Mutations in a minibinder against purine nucleoside phosphorylase

The target is purine nucleoside phosphorylase from Gammaproteobacteria.

Target sequence: MIGIIGGSSLKSLKQMVIQKKEVVRTPFGIPSSPIILGTLFGAPIAFLARHGVQHTIPPHLINYRANIWALHHVGCQEIYAFSAMCSINDNISVKDIVIPDQLIDYTWDRKSTFFNSQIETVQYTEFLEPYSSQARQKLIHAASEQSQPYHDNATYAITQGPRYETRAEIERYQRDGCHVIGMTGMPEASLAQEIQADYAVCGLVTNVNTGNQQISHREIIANLNQTDQVFDGLLSALLTQPA

Starting minibinder sequence: MSRIDLDQLSGEEIRALFQALAKEYPDDPDVQTFADILNGGDFDDAEVAEYFSAYQENFSDAIAEYFEQR

All structures and outcomes described here are computed predictions, and none has been measured in an experiment.

Round 1 makes Y55Q/N58H in the binder's third helix, and predicted affinity rises. Gln55 still lies against target Arg25 and Ile30, though it gives up the tyrosine's contact with target Val23 and hydrogen bond to the Val24 backbone. His58 reaches target Ile30, whereas Asn58 had no stable partner. Binder Asp30 and Thr33 also gain contacts with that isoleucine, so a closer fit around it may explain the gain. Both mutations enter the working design.

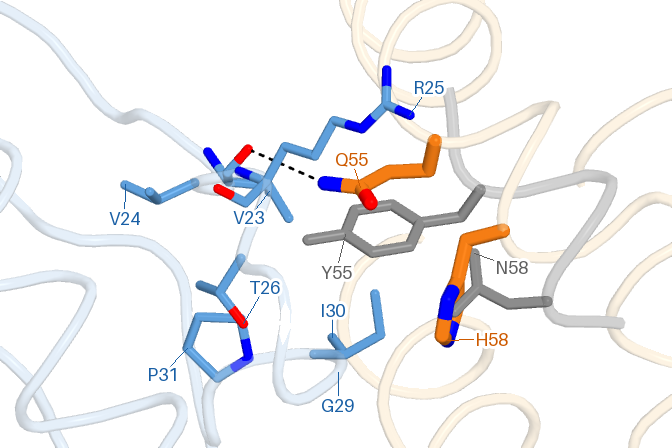
Y55Q/N58H, with old side chains in gray, new ones in orange, and target residues including Val23, Arg25 and Ile30 in blue. These views use one predicted model apiece and draw its polar contacts as dashes; only those that persist from model to model count as bonds in the text.

Round 2 tries F34S/D36V in the second helix. Predicted affinity falls sharply, and the binder can no longer be placed with confidence. Phe34 only grazed target Val23 and Ile30, while Asp36 hydrogen-bonded to target Gln54. A valine side chain cannot make that bond, which is a plausible cause, although the serine may contribute. Neither mutation is kept.

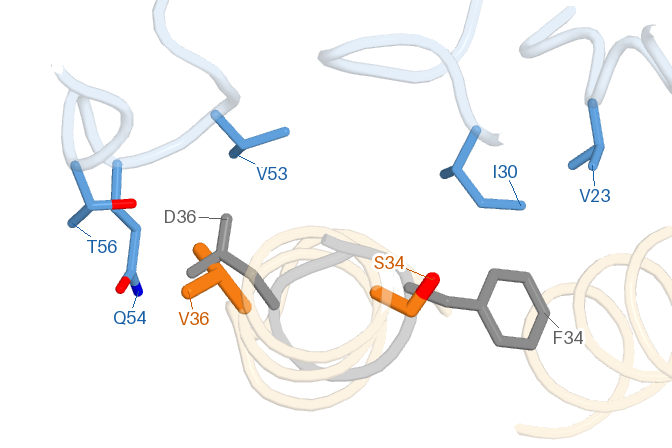
F34S/D36V near target Val23, Ile30, Val53, Gln54 and Thr56.

With D30E/A54V in round 3, predicted affinity falls and the pair is dropped. Binder Asp30, early in the second helix, hydrogen-bonded to the backbone of target Ile30. The longer glutamate loses that bond and only skims the loop, suggesting that reach matters as well as charge. In the third helix, Val54 makes fuller contact with target Arg25 than alanine did, but binder Gln55 loses its own contact there.

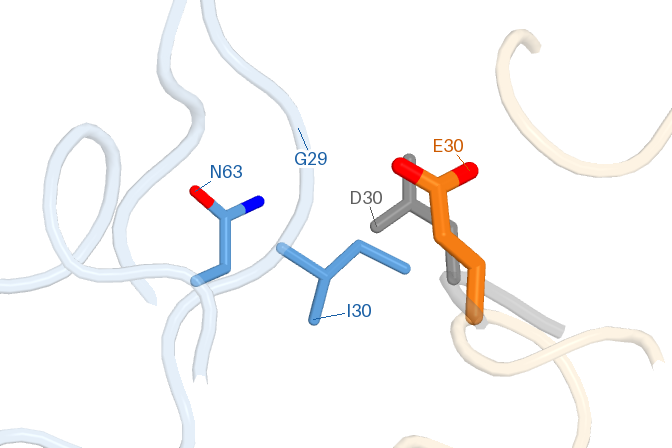
D30E beside target Gly29, Ile30 and Asn63.

Round 4 combines L21M/N39Q/Q55W and leaves predicted affinity about the same. Trp55 spreads over target Val23 and Gly29 as well as Arg25 and Ile30, Gln39 rests against target Gln54, and binder position 21 stays out of the interface. However, binder Asp30 loses its hydrogen bond to target Ile30, and His58 loses its packing there. The gains and losses may cancel, and the working design is unchanged.

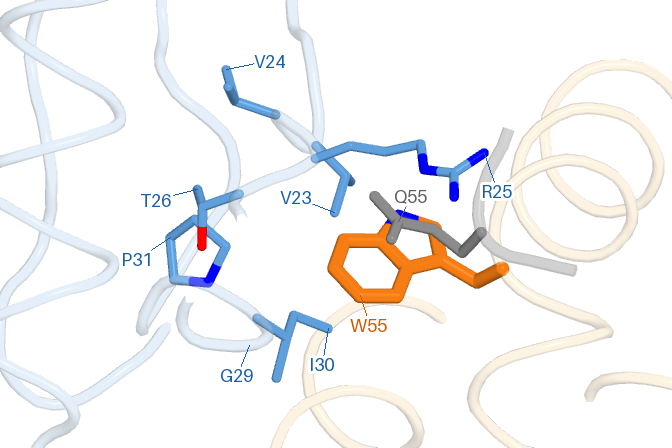
Q55W with target residues including Val23, Arg25, Gly29 and Ile30.

In round 5, P29Q/N39Q raises predicted affinity. Near the start of the second helix, Gln29 reaches target Leu61, where proline made no lasting contact. Gln39 only brushes target Gln54, as the asparagine did. The added packing against leucine is the likelier source of the gain, though the mutations are not tested apart. Both are carried forward.

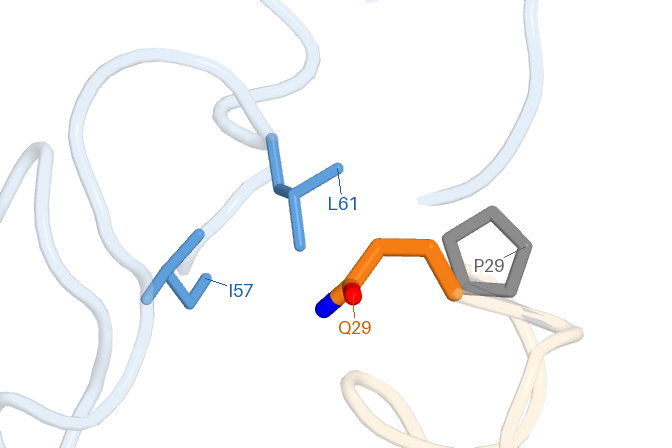
P29Q beside target Ile57 and Leu61.

Round 6 introduces D30A/F34S/D36H, and predicted affinity falls steeply, with no reliable binding pose. In the working design, Asp30 bonds to the backbone of target Ile30, Phe34 leans on the same residue, and Asp36 bonds to both backbone and side chain of target Gln54. Removing both carboxylates probably loosens the second helix from two target loops at once. The variant is discarded.

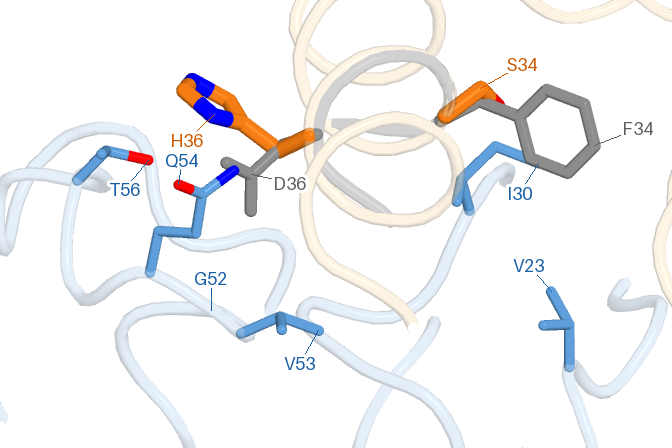
F34S and D36H, laid onto the earlier design's pose, near target Val23, Ile30, Gln54 and Thr56.

G41Q/E57Y, in round 7, brings a large fall in predicted affinity and is rejected. Gly41, in the loop after the second helix, made a hydrogen bond from its backbone to target Lys21, and Glu57 in the third helix formed a salt bridge with target Arg25. Tyrosine cannot supply that negative charge, which may be the problem, but the variant's placement is too uncertain to show what either new residue does.

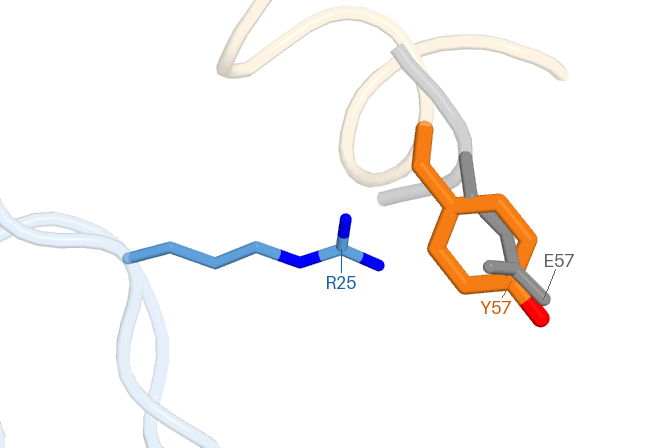
E57Y beside target Arg25.

Round 8 tests D30E/D36S/Y51M, and predicted affinity falls. This time Glu30 keeps the bond to the backbone of target Ile30. Ser36 still hydrogen-bonds to target Gln54 but loses the aspartate's backbone bond and packing. Met51, in the third helix, stays against target Val23 but has no hydroxyl to replace the tyrosine's bond to the target Lys21 backbone. The thinner hydrogen bonding could account for the result, and none of the three is kept.

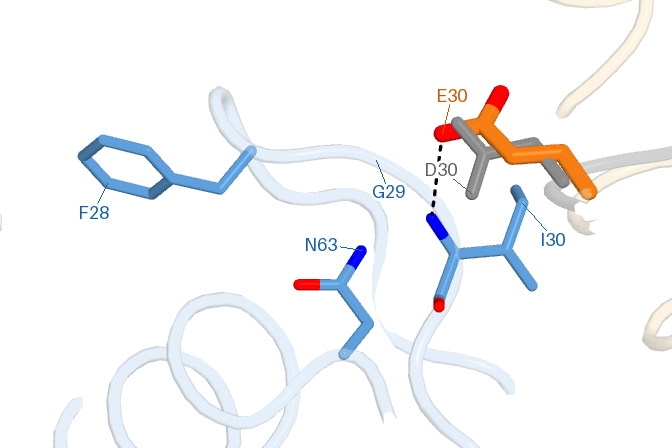
D30E with target Phe28, Gly29, Ile30 and Asn63.

Round 9 makes Q29Y/Q55I, which lowers predicted affinity greatly. Tyr29 still meets target Leu61, and Ile55 still meets target Arg25 and Ile30, so the contacts do not explain the loss. Both glutamines remain in the working design.

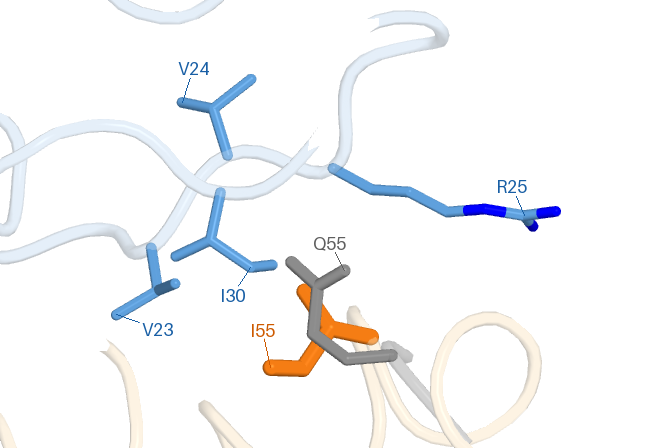
Q55I near target Val23, Val24, Arg25 and Ile30.

With D30E/Q55E/H58Y in round 10, predicted affinity falls. Glu30 loses the backbone hydrogen bond to target Ile30, Glu55 retains only a light touch on target Arg25, and Tyr58 lies against that arginine instead of the isoleucine. All three positions thus weaken their hold on target Ile30, which seems to outweigh new polar contacts with target Thr56 and Lys21. The set is not adopted.

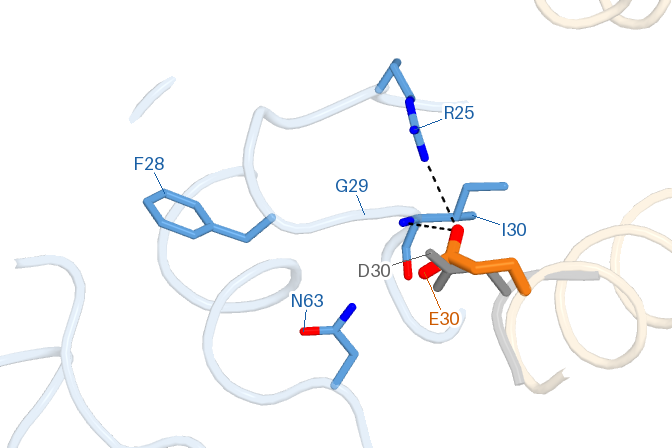
D30E among target Arg25, Phe28, Gly29, Ile30 and Asn63.

Round 11 tries D30M/E57I. Predicted affinity drops far below that of the working design, which stands, and no dependable pose emerges. Hydrophobic side chains can replace neither the hydrogen bond from binder Asp30 to the target Ile30 backbone nor the salt bridge from binder Glu57 to target Arg25. At least one of these polar links appears to be important.

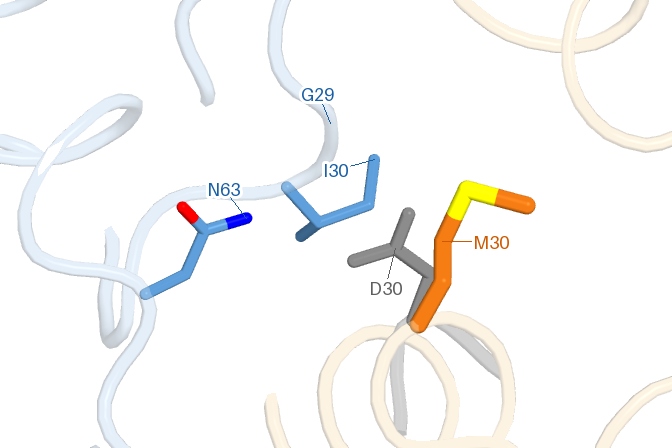
D30M, laid onto the earlier design's pose, near target Gly29, Ile30 and Asn63.

In round 12, Q29R/Q55A/E57Q causes a steep fall in predicted affinity and is set aside. Arg29 preserves the contact with target Leu61, but the small Ala55 leaves target Ile30 and hardly reaches Arg25. Gln57, close to glutamate in shape but uncharged, loses the salt bridge and finds no other stable partner. A weaker grip by the third helix is the likely explanation.

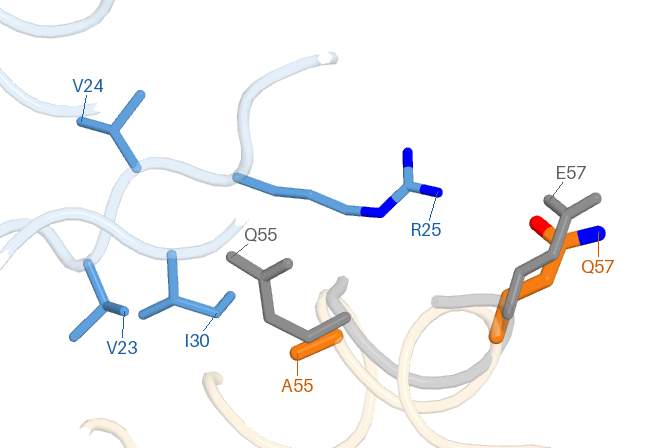
Q55A and E57Q with target Val23, Val24, Arg25 and Ile30.

Round 13 makes G40T/A54E/E57F, and predicted affinity falls. At the end of the second helix, Thr40 fills in against target Val53 and Gln54, though binder Asp36 loses its packing and backbone bond with that glutamine. Glu54 makes a backbone hydrogen bond to target Arg25, while Phe57 forfeits the salt bridge. The added contacts apparently do not repay these losses, and the mutations are dropped.

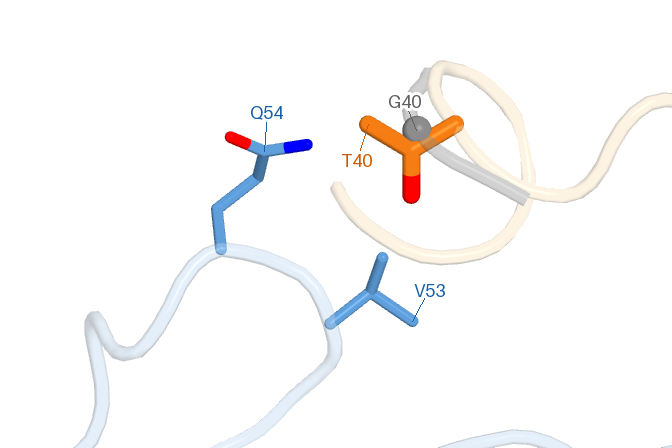
G40T beside target Val53 and Gln54.

G11A/F34A follows in round 14, and predicted affinity rises. Neither alanine has a stable target contact, so the packing of Phe34 on target Ile30 proves dispensable. Elsewhere, binder Ile37 reaches target Val53, and target Lys21 trades its bond with binder Tyr51 for a backbone hydrogen bond with Asp42 and a salt bridge with Glu47. Removing the ring may let the binder settle differently, or Ala11 may steady the first helix. Both are kept, and the result points away from loss of the ring alone as the cause in rounds 2 and 6.

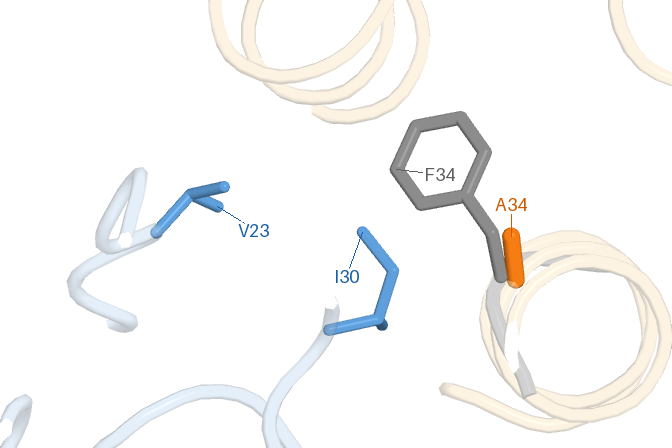
F34A near target Val23 and Ile30.

Round 15 introduces I37T/G41M/Q56R. Predicted affinity rises, and all three join the working design. Where Gly41 barely met the target, Met41 extends from the loop across target Lys21, Pro34, Ile36 and Val53, a largely nonpolar surface suited to a flexible hydrophobic side chain. Thr37 keeps target Pro34 and Val53 but leaves Ser33, and Arg56 makes no steady contact. Binder Asp36 and Gln39 also gain hydrogen bonds around target Gln54. The methionine is the most plausible contributor, though it is not isolated.

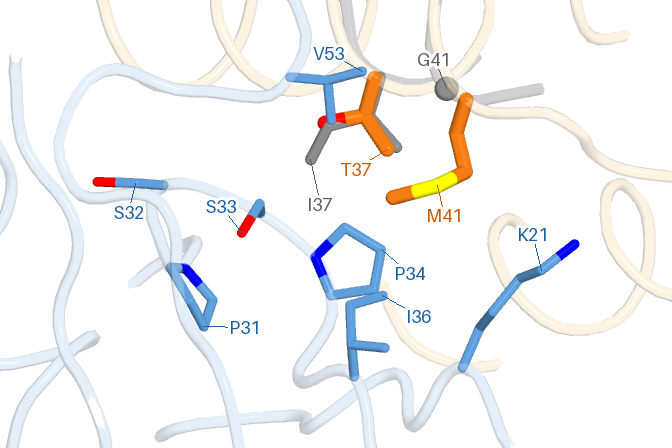
I37T and G41M with target residues including Lys21, Pro34, Ile36 and Val53.

With D42S/E47R in round 16, predicted affinity falls sharply. Ser42 loses the loop's backbone hydrogen bond to target Lys21, and Arg47 in the third helix puts a positive side chain against that lysine in place of a salt bridge. Binder Thr37, Gln39 and Met41 lose contacts too, so charge repulsion or an altered loop may disturb this whole edge. Neither mutation is retained.

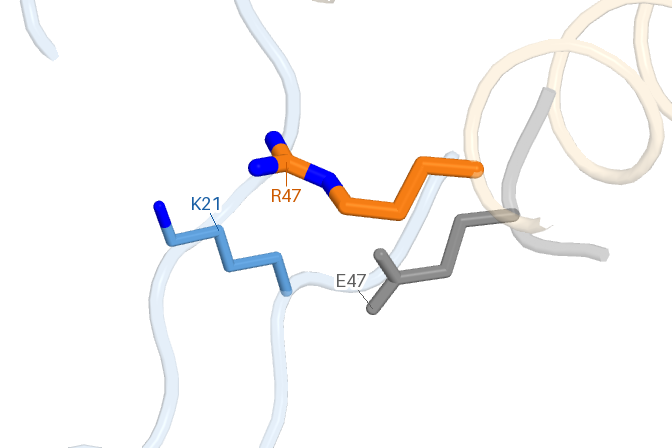
E47R beside target Lys21.

Round 17 tests Q39N/E47Q/F59V, which raises predicted affinity and is carried forward. Asn39 rests on target Gln54 without the glutamine's hydrogen bond, Gln47 gives up the salt bridge to target Lys21, and Val59 only grazes target Ile30, where phenylalanine packed. These local losses do not explain a gain. Binder His58, however, now bonds to the backbone of target Thr26 and lies against Gly29, perhaps because its smaller neighbor gives it room.

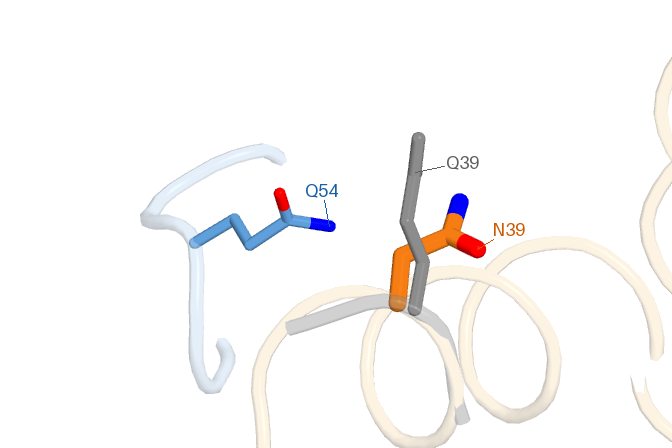
Q39N beside target Gln54.

In round 18, Q8R/N39Q leaves predicted affinity essentially level. Binder position 8, in a loop, has no steady target contact with either residue. Gln39 adds a hydrogen bond to target Gln54 with no evident benefit, suggesting that this bond counts for little. The working design stays as it is.

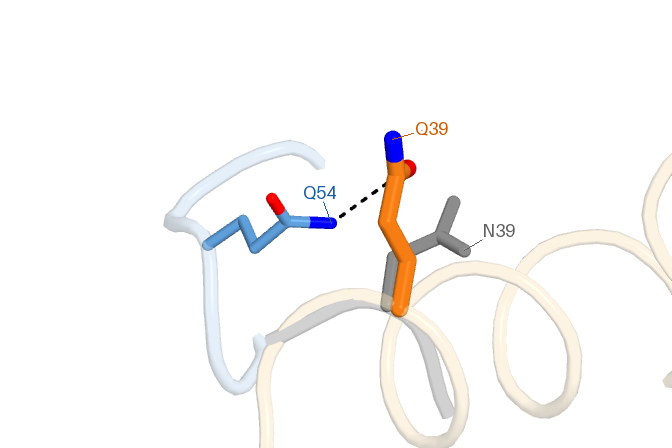
N39Q next to target Gln54.

The best design overall is the one from round 17, with predicted affinity far above the start and a confidently modelled interface. It carries G11A/P29Q/F34A/I37T/G41M/E47Q/Y55Q/Q56R/N58H/F59V, with position 39 back to its original asparagine.

Final sequence: MSRIDLDQLSAEEIRALFQALAKEYPDDQDVQTAADTLNGMDFDDAQVAEYFSAQREHVSDAIAEYFEQR

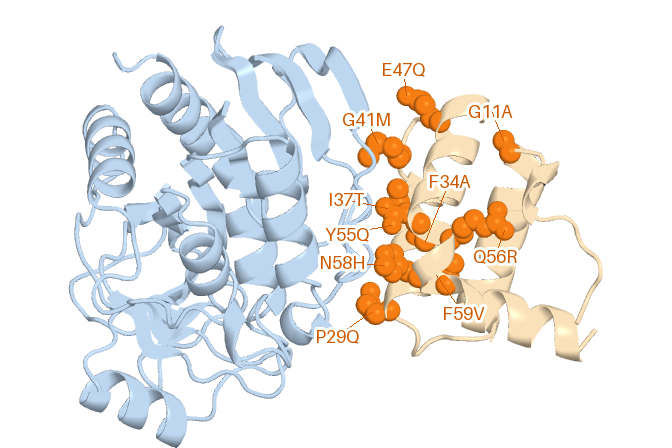
The final complex, with the target in pale blue, the binder in pale orange and side chains that differ from the start as orange spheres.

The predictions favor a binder that grips this target's loops with three acidic residues. Binder Asp30 bonds to the backbone of target Ile30, binder Asp36 bonds to target Val53, Gln54 and Thr56, and binder Glu57 pairs with target Arg25. Every variant replacing one of them has lower predicted affinity, even with glutamate at position 30, although each also carries other mutations.

Around these, the favored design has a flexible hydrophobe, Met41, over target Pro34, Ile36 and Val53, supported by binder Thr37. Binder Gln55 and His58 combine packing on target Ile30 with hydrogen bonds to the nearby backbone. Binder Gln29, Thr33 and Tyr51 cover target Leu61, Ile57 and Val23, respectively, and the backbone of binder Asp42 holds target Lys21. Large aromatic side chains are not needed at binder positions 34 and 59, either amide serves at 39, and 47 can be acidic or neutral.

On the evidence of these combined mutations, the predictions argue against giving up the three acidic anchors, placing isoleucine, alanine or glutamate at binder position 55, or bringing a positive charge up to target Lys21 while altering the binder loop beside it.